Q: What surface does this nanobody cover on its target, DNA polymerase III subunit epsilon?

Target: MLPLKRLWLARKFADSPWRHLFEPYRGDEIIAIDTETTGLDPRRADVLTIAAVPIRGRRVLTSQRLELTLGASPKLTGDSIRIHGLRHQDLGEGSPTHEALGRLLGFIQNRPLLGYHVRFDIAILSRLTREQFGFELPNRHIELAHLYRRRQLRQNPEIDPNLDFEHMARQLKVPLLARHTAFGDALTTALMYLALAPEPTLNRR

Starting nanobody: QLQLVESGGGLVQAGGSMRLSCAASRNIRYYQMGWHRQAPGKQRELVAKIDGLHPDNADSVKGRFTISRDNTKNTVYLQMNSLKVEDTAVYYCAAYSPFTGKTYWGQGTQVTVSS

Predicted structure:
């Protein structure tokens, strides 16, 4: 989010429960986030589930996770399912979607958001929060794939690293947990982040 | 690298049906999947695509072809019904990553529709 837009939103929402979202984050926590959606176009897709898991220092705080369900999940057998009516459920204060997004905002606050393809998650969630609350997510974001790519290029600048999620997990020796769920993927993302993070006592480049 | 392998092509009579499969070497959750075809002397054209749960077909095959996916098998299907001689082509599976902008292609499978 641009600094001037953040300042304008902070002023606009100063007297609301959301005022802290637009303040700079100065703590040490990161939120690993993942969504299940009906597609990969953030302008069209609906959100089915959201998982958020805090990271503090070197720990993943799984007992403090948030899991939200906004719509029906597709069958694991891959049958086509028509997802009906999630946008109709977005029509105002007191709706299940409004309440779920309010819980998400209260949970993540102004902490940075970590994810795999995290700009997609931010874009689709921002469409929903814009519709329900009048603002896009202001949080800083951390792209797992960019962290992995940077480490690989530091070791060998002439390669084109494989940024596939499962490939990165195997290379980092992180187990693939509960695939096909937002929580499992968010947890795996958090563990990969910790595997990529530099040691706090060493200057690493 | 994501690898895509098509199967199910062959010879079929006009009016018949055929199902193509595209097996992926990795999880296809992060890709928009599609089928393209290339008839002799023509450019490769989109036939059908699927973004998550949202299929979309080219007008020339609308109502006759159905794209679907099975995430548990990392496989995408093209069900082709009411086949016409004009459907004769090499059919290619494609996977597009919106994250990298890269498109991955299979080797293709020949579909021949005889009158």

A: It covers a patch of loops, strands and helices where acidic side chains mingle with aromatic and aliphatic ones. All structures and effects on binding here are computed, not measured. Numbering runs sequentially along each chain, with no antibody scheme.

Q: What does p.Arg26Tyr do in CDR1?

A: Arg26 forms a salt bridge with target Asp164 but lies near target Arg170. The mutation is predicted to be helpful and is carried forward. Tyr26 rests against target Asp164, Glu166, His167 and Arg170. The pose shifts, letting binder Tyr30 and Tyr31 hydrogen-bond to target Asp185 and Asp164, respectively. Broader packing and less charge repulsion probably outweigh the lost salt bridge.

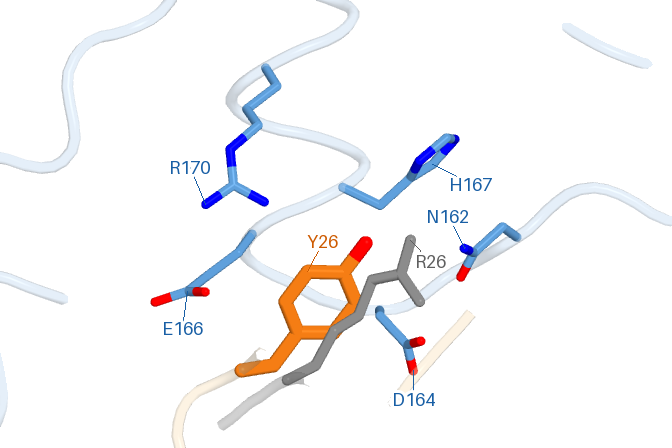
p.Arg26Tyr, old side chain gray and new orange, with target Asp164, Glu166, His167 and Arg170 in blue. Each close-up shows one of several predicted models, with close polar atoms joined by dashes; the text counts only contacts that most of the models share.

Q: And p.Asn27His next door?

A: Asn27 only grazes target Glu166, His180 and Asp185. This is predicted to be harmless but no gain, so asparagine stays. His27 meets target His180 and hydrogen-bonds to Asp185, perhaps offset by bonds that binder His54 and Lys102 lose as the pose moves.

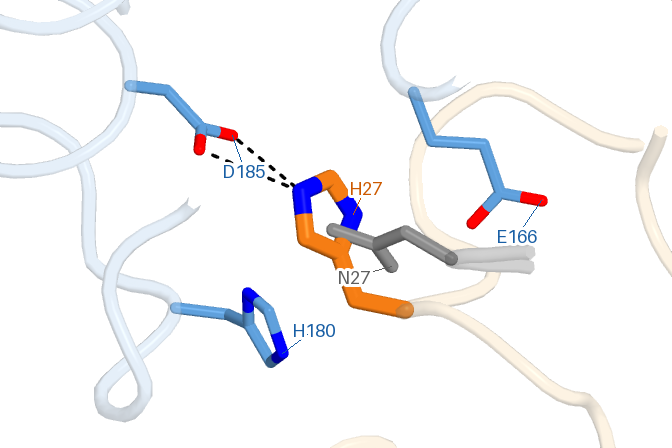
p.Asn27His with target Glu166, His180 and Asp185.

Q: What about p.Arg29Tyr?

A: Arg29 in CDR1 forms salt bridges with target Asp34 and Asp185 and hydrogen-bonds to the backbone of Thr35. Replacing it is predicted to be very harmful. The mutant cannot be placed reliably, probably because a neutral ring leaves those acids without their positive partner.

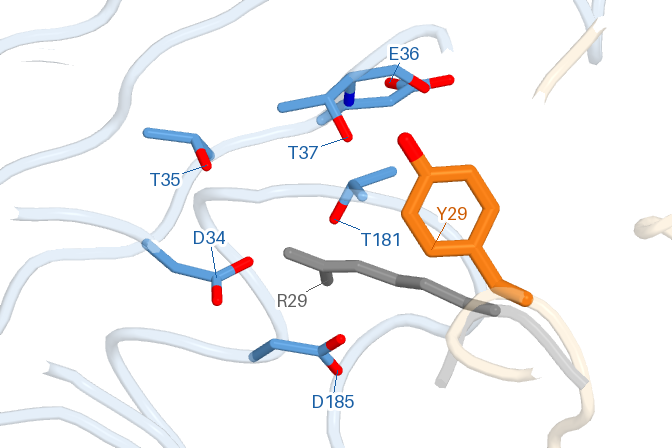
p.Arg29Tyr laid onto the earlier pose, with target Asp34, Thr35 and Asp185.

Q: And p.Arg29Val?

A: The same salt bridges and backbone bond are at stake, and this too is predicted to be very harmful. Its pose is also uncertain. Since small and large neutral residues both fare badly, arginine's charge and reach seem to matter.

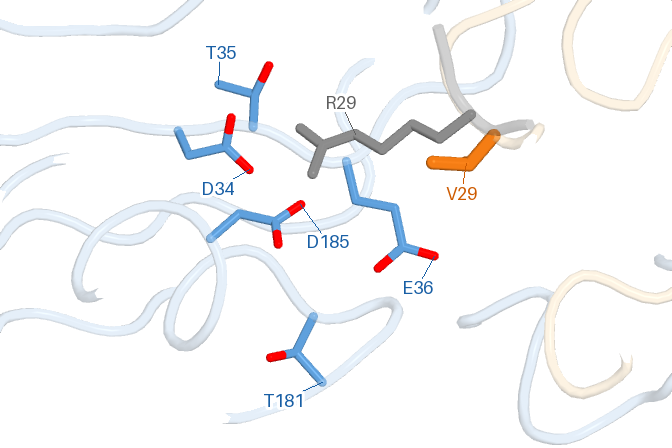
p.Arg29Val laid onto the earlier pose, with target Asp34, Thr35 and Asp185.

Q: How does p.Tyr30Leu fare?

A: Tyr30 in CDR1 lies against target Tyr116 and Phe165 and hydrogen-bonds to Asp185. Leucine is predicted to be harmful. In a shifted pose it retains only target Phe165, suggesting that it fills this site less well than the ring.

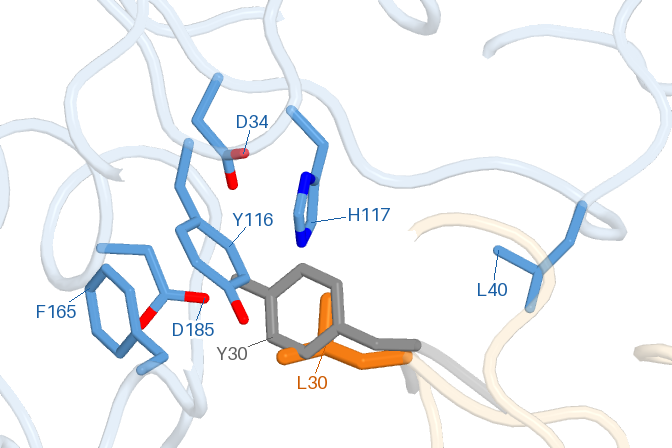
p.Tyr30Leu with target Tyr116, Phe165 and Asp185.

Q: What happens with p.Gln32Ile?

A: Gln32, late in CDR1, just brushes target Leu40. The mutation is predicted to be very helpful and joins the best design so far. Ile32 touches that leucine just as lightly, so contacts do not explain the gain. A branched hydrophobic residue might support the binder's own loops.

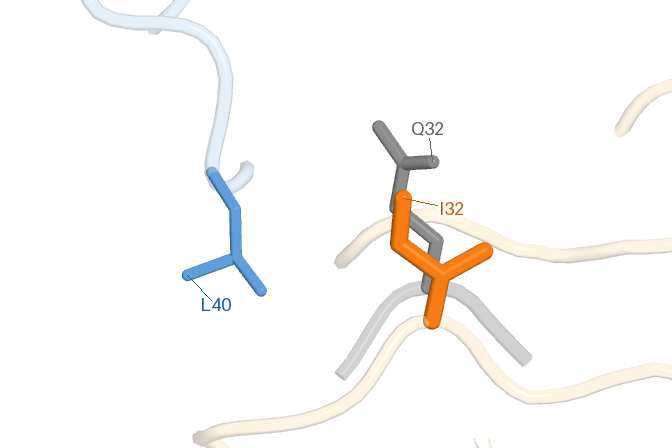
p.Gln32Ile with target Leu40.

Q: What about p.Asn27Ser?

A: Asn27 now hydrogen-bonds through its backbone to target Glu166. Serine is predicted to be harmless, though it is not adopted. The bond survives, plausibly because it needs no particular side chain, while neighboring contacts rearrange.

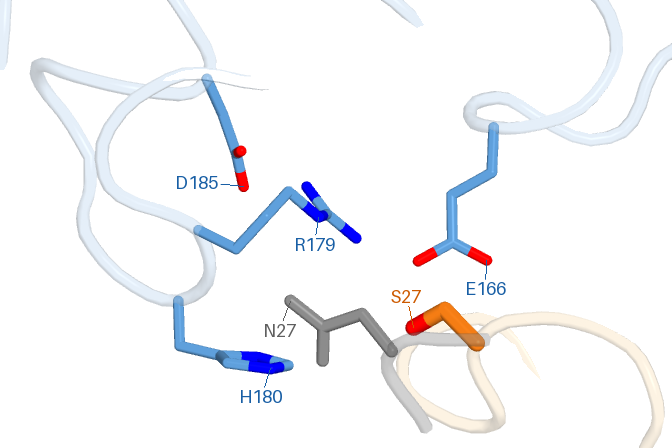
p.Asn27Ser with target Glu166 and His180.

Q: And p.Ile32Phe?

A: Ile32 has only its glancing contact with target Leu40, yet the swap is predicted to be very harmful. Phe32 presses more fully on that leucine, but binder Tyr26, Tyr30 and Asn71 lose contacts. The bulky ring may disturb the surrounding fit.

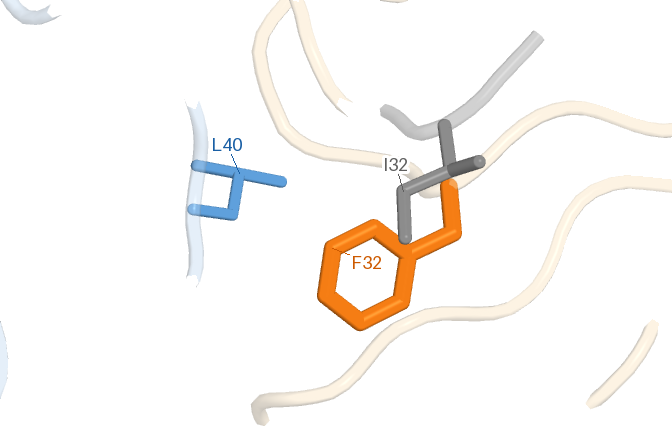
p.Ile32Phe with target Leu40.

Q: What does p.Thr100Leu do in CDR3?

A: Thr100 makes no lasting contact with the target. Leucine is predicted to be helpful and is kept. It reaches target Leu163 and Asp164, while binder Phe99 trades target Phe120 for Glu143 and Ala145. The longer nonpolar side chain probably covers surface that threonine misses.

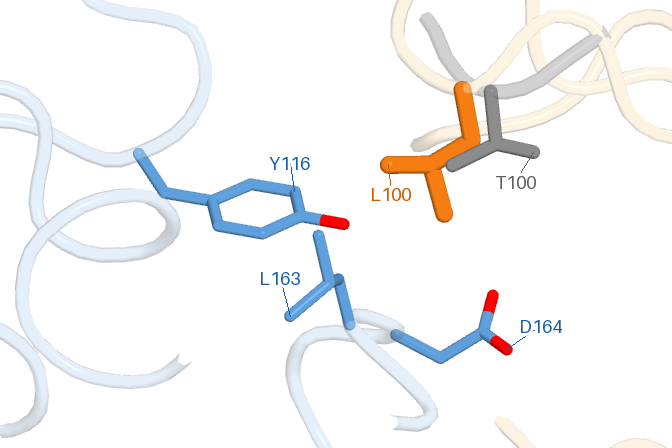
p.Thr100Leu with target Tyr116, Leu163 and Asp164.

Q: How about p.Tyr104Trp?

A: Tyr104 in CDR3 leans on target Asp164 and hydrogen-bonds to it. This change is predicted to be harmful. Trp104 finds no stable partner, and binder Phe99 rearranges its contacts. The larger ring, lacking a hydroxyl, apparently cannot reproduce tyrosine's fit.

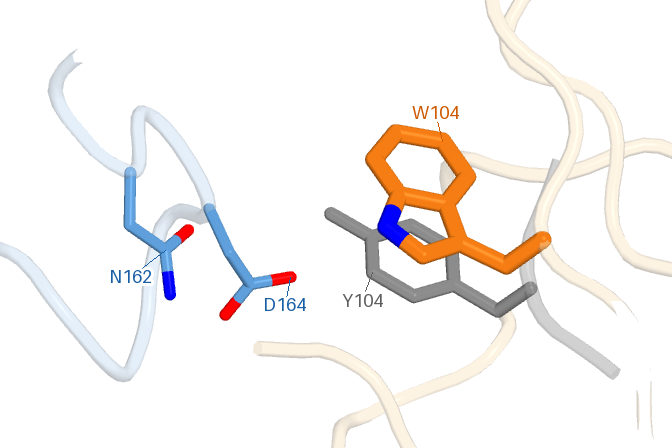
p.Tyr104Trp with target Asn162 and Asp164.

Q: And p.Phe99Leu?

A: Phe99 in CDR3 spans target Tyr116, His117, Glu143 and Ala145. Shrinking it is predicted to be harmful. Of these, Leu99 keeps only Tyr116 and His117, probably because it is too short to cover the patch.

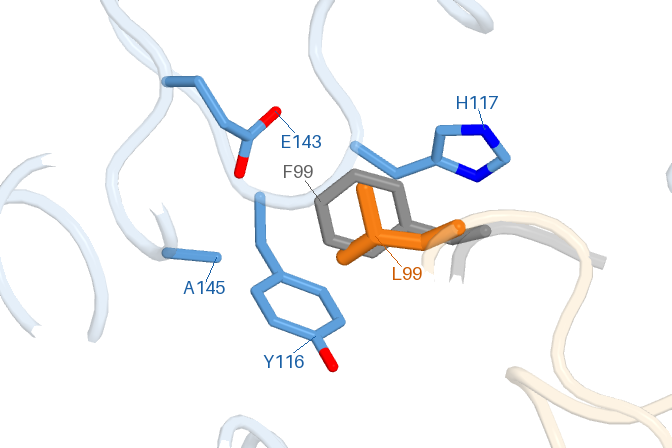
p.Phe99Leu with target Tyr116, His117, Glu143 and Ala145.

Q: What does the reversion p.Tyr26Arg do?

A: Tyr26 now sits against target Asp164, Glu166 and His167. Reverting is predicted to be very harmful. Arg26 regains its salt bridge to target Asp164 but misses His167 and again approaches Arg170, consistent with poorer packing and repulsion. Binder Leu100 and Tyr104 also lose interactions with target Asp164.

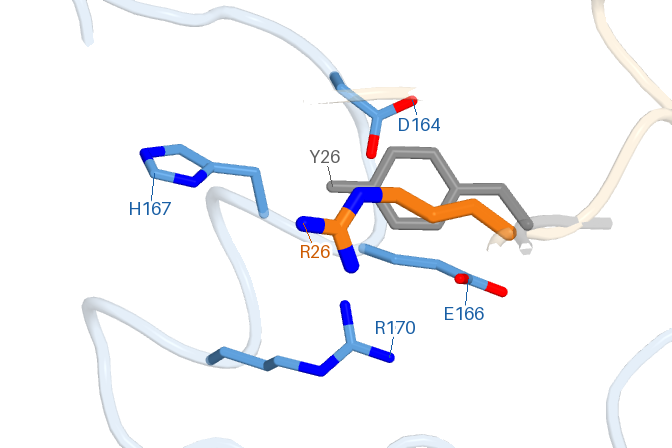
p.Tyr26Arg with target Asp164, Glu166, His167 and Arg170.

Q: What about p.Tyr30Leu again, on the best design so far?

A: Tyr30 still contacts target Tyr116, Phe165 and Asp185. Here the mutation is predicted to be very harmful. Leu30 keeps the aromatic partners but cannot hydrogen-bond to the aspartate. Ring shape probably matters too, since the p.Asn27Ser mutant loses that bond without penalty.

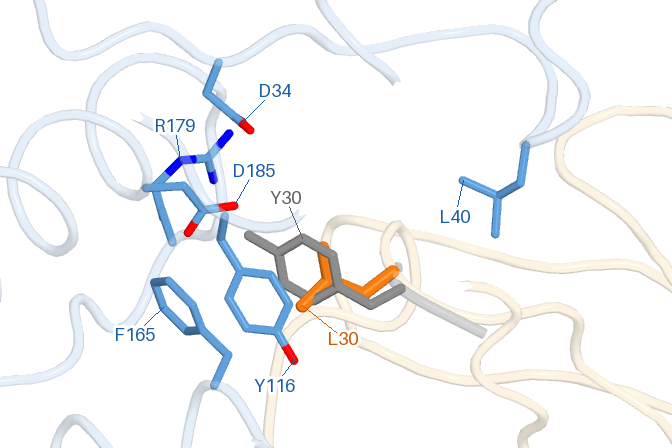
p.Tyr30Leu with target Tyr116, Phe165 and Asp185.

Q: How does p.Gly52Tyr fare in CDR2?

A: Gly52 skims target Thr38 and Gly39. Tyrosine is predicted to be very harmful, although it adds packing against target Thr37 and Thr38. The contacts leave this unexplained, but the loop may need glycine's small size or backbone freedom.

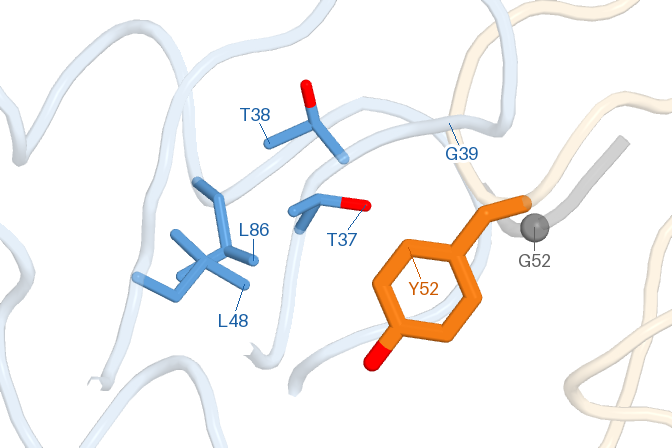
p.Gly52Tyr with target Thr37, Thr38 and Gly39.

Q: And p.Tyr26Leu?

A: This removes the ring lying on target Asp164, Glu166 and His167, and is predicted to be very harmful. Leu26 touches the acids but not the histidine. Avoiding positive charge thus seems insufficient without tyrosine's broad surface.

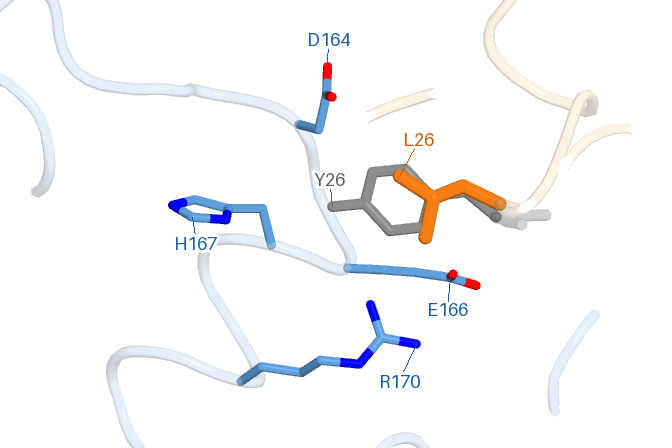
p.Tyr26Leu with target Asp164, Glu166 and His167.

Q: What happens with p.Phe99His?

A: Phe99 covers target Tyr116, His117, Glu143 and Ala145. Histidine is predicted to be very harmful. It gains a hydrogen bond to target Glu143 but loses Ala145. Burying a smaller, polar ring may cost more than that bond returns.

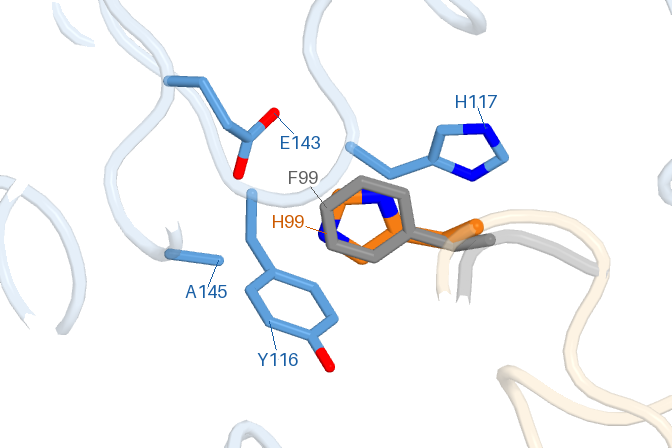
p.Phe99His with target Tyr116, His117, Glu143 and Ala145.

Q: And p.His54Ile?

A: His54 in CDR2 makes only faint contact with target Thr38 and Gly39. The mutation is predicted to be harmless, with no gain to keep. Ile54 scarcely reaches that threonine, suggesting a peripheral position.

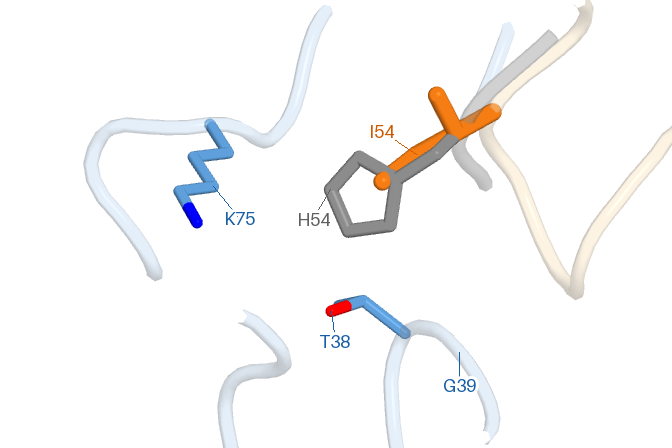
p.His54Ile with target Thr38, Gly39 and Lys75.

Q: Which design is best overall?

A: It is p.Arg26Tyr/p.Gln32Ile/p.Thr100Leu, predicted to bind far better than the start, with a confidently modelled interface.

Its sequence: QLQLVESGGGLVQAGGSMRLSCAASYNIRYYIMGWHRQAPGKQRELVAKIDGLHPDNADSVKGRFTISRDNTKNTVYLQMNSLKVEDTAVYYCAAYSPFLGKTYWGQGTQVTVSS

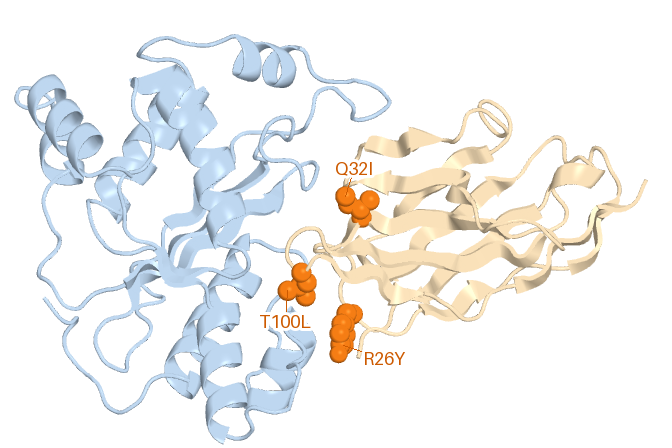
The final complex, target pale blue and binder pale orange, with side chains that differ from the start as orange spheres.

Q: What does this target want from a binder?

A: In CDR1, the predictions favor arginine at 29 against target Asp34 and Asp185, tyrosine at 26 across target Asp164, Glu166 and His167, and tyrosine at 30 against target Tyr116, Phe165 and Asp185. Position 32 does best with the compact hydrophobe isoleucine.

In CDR3, they favor a nonpolar ring at 99 beside target Tyr116 and His117, leucine at 100 against target Leu163, and tyrosine at 104 bonding to target Asp164. Binder positions 27 and 54 tolerate the substitutions tried.

They argue against neutral residues at binder position 29, positive charge near target Arg170, leucine in place of the binder's rings at 26, 30 or 99, polarity at 99, and extra bulk at 32, 52 or 104.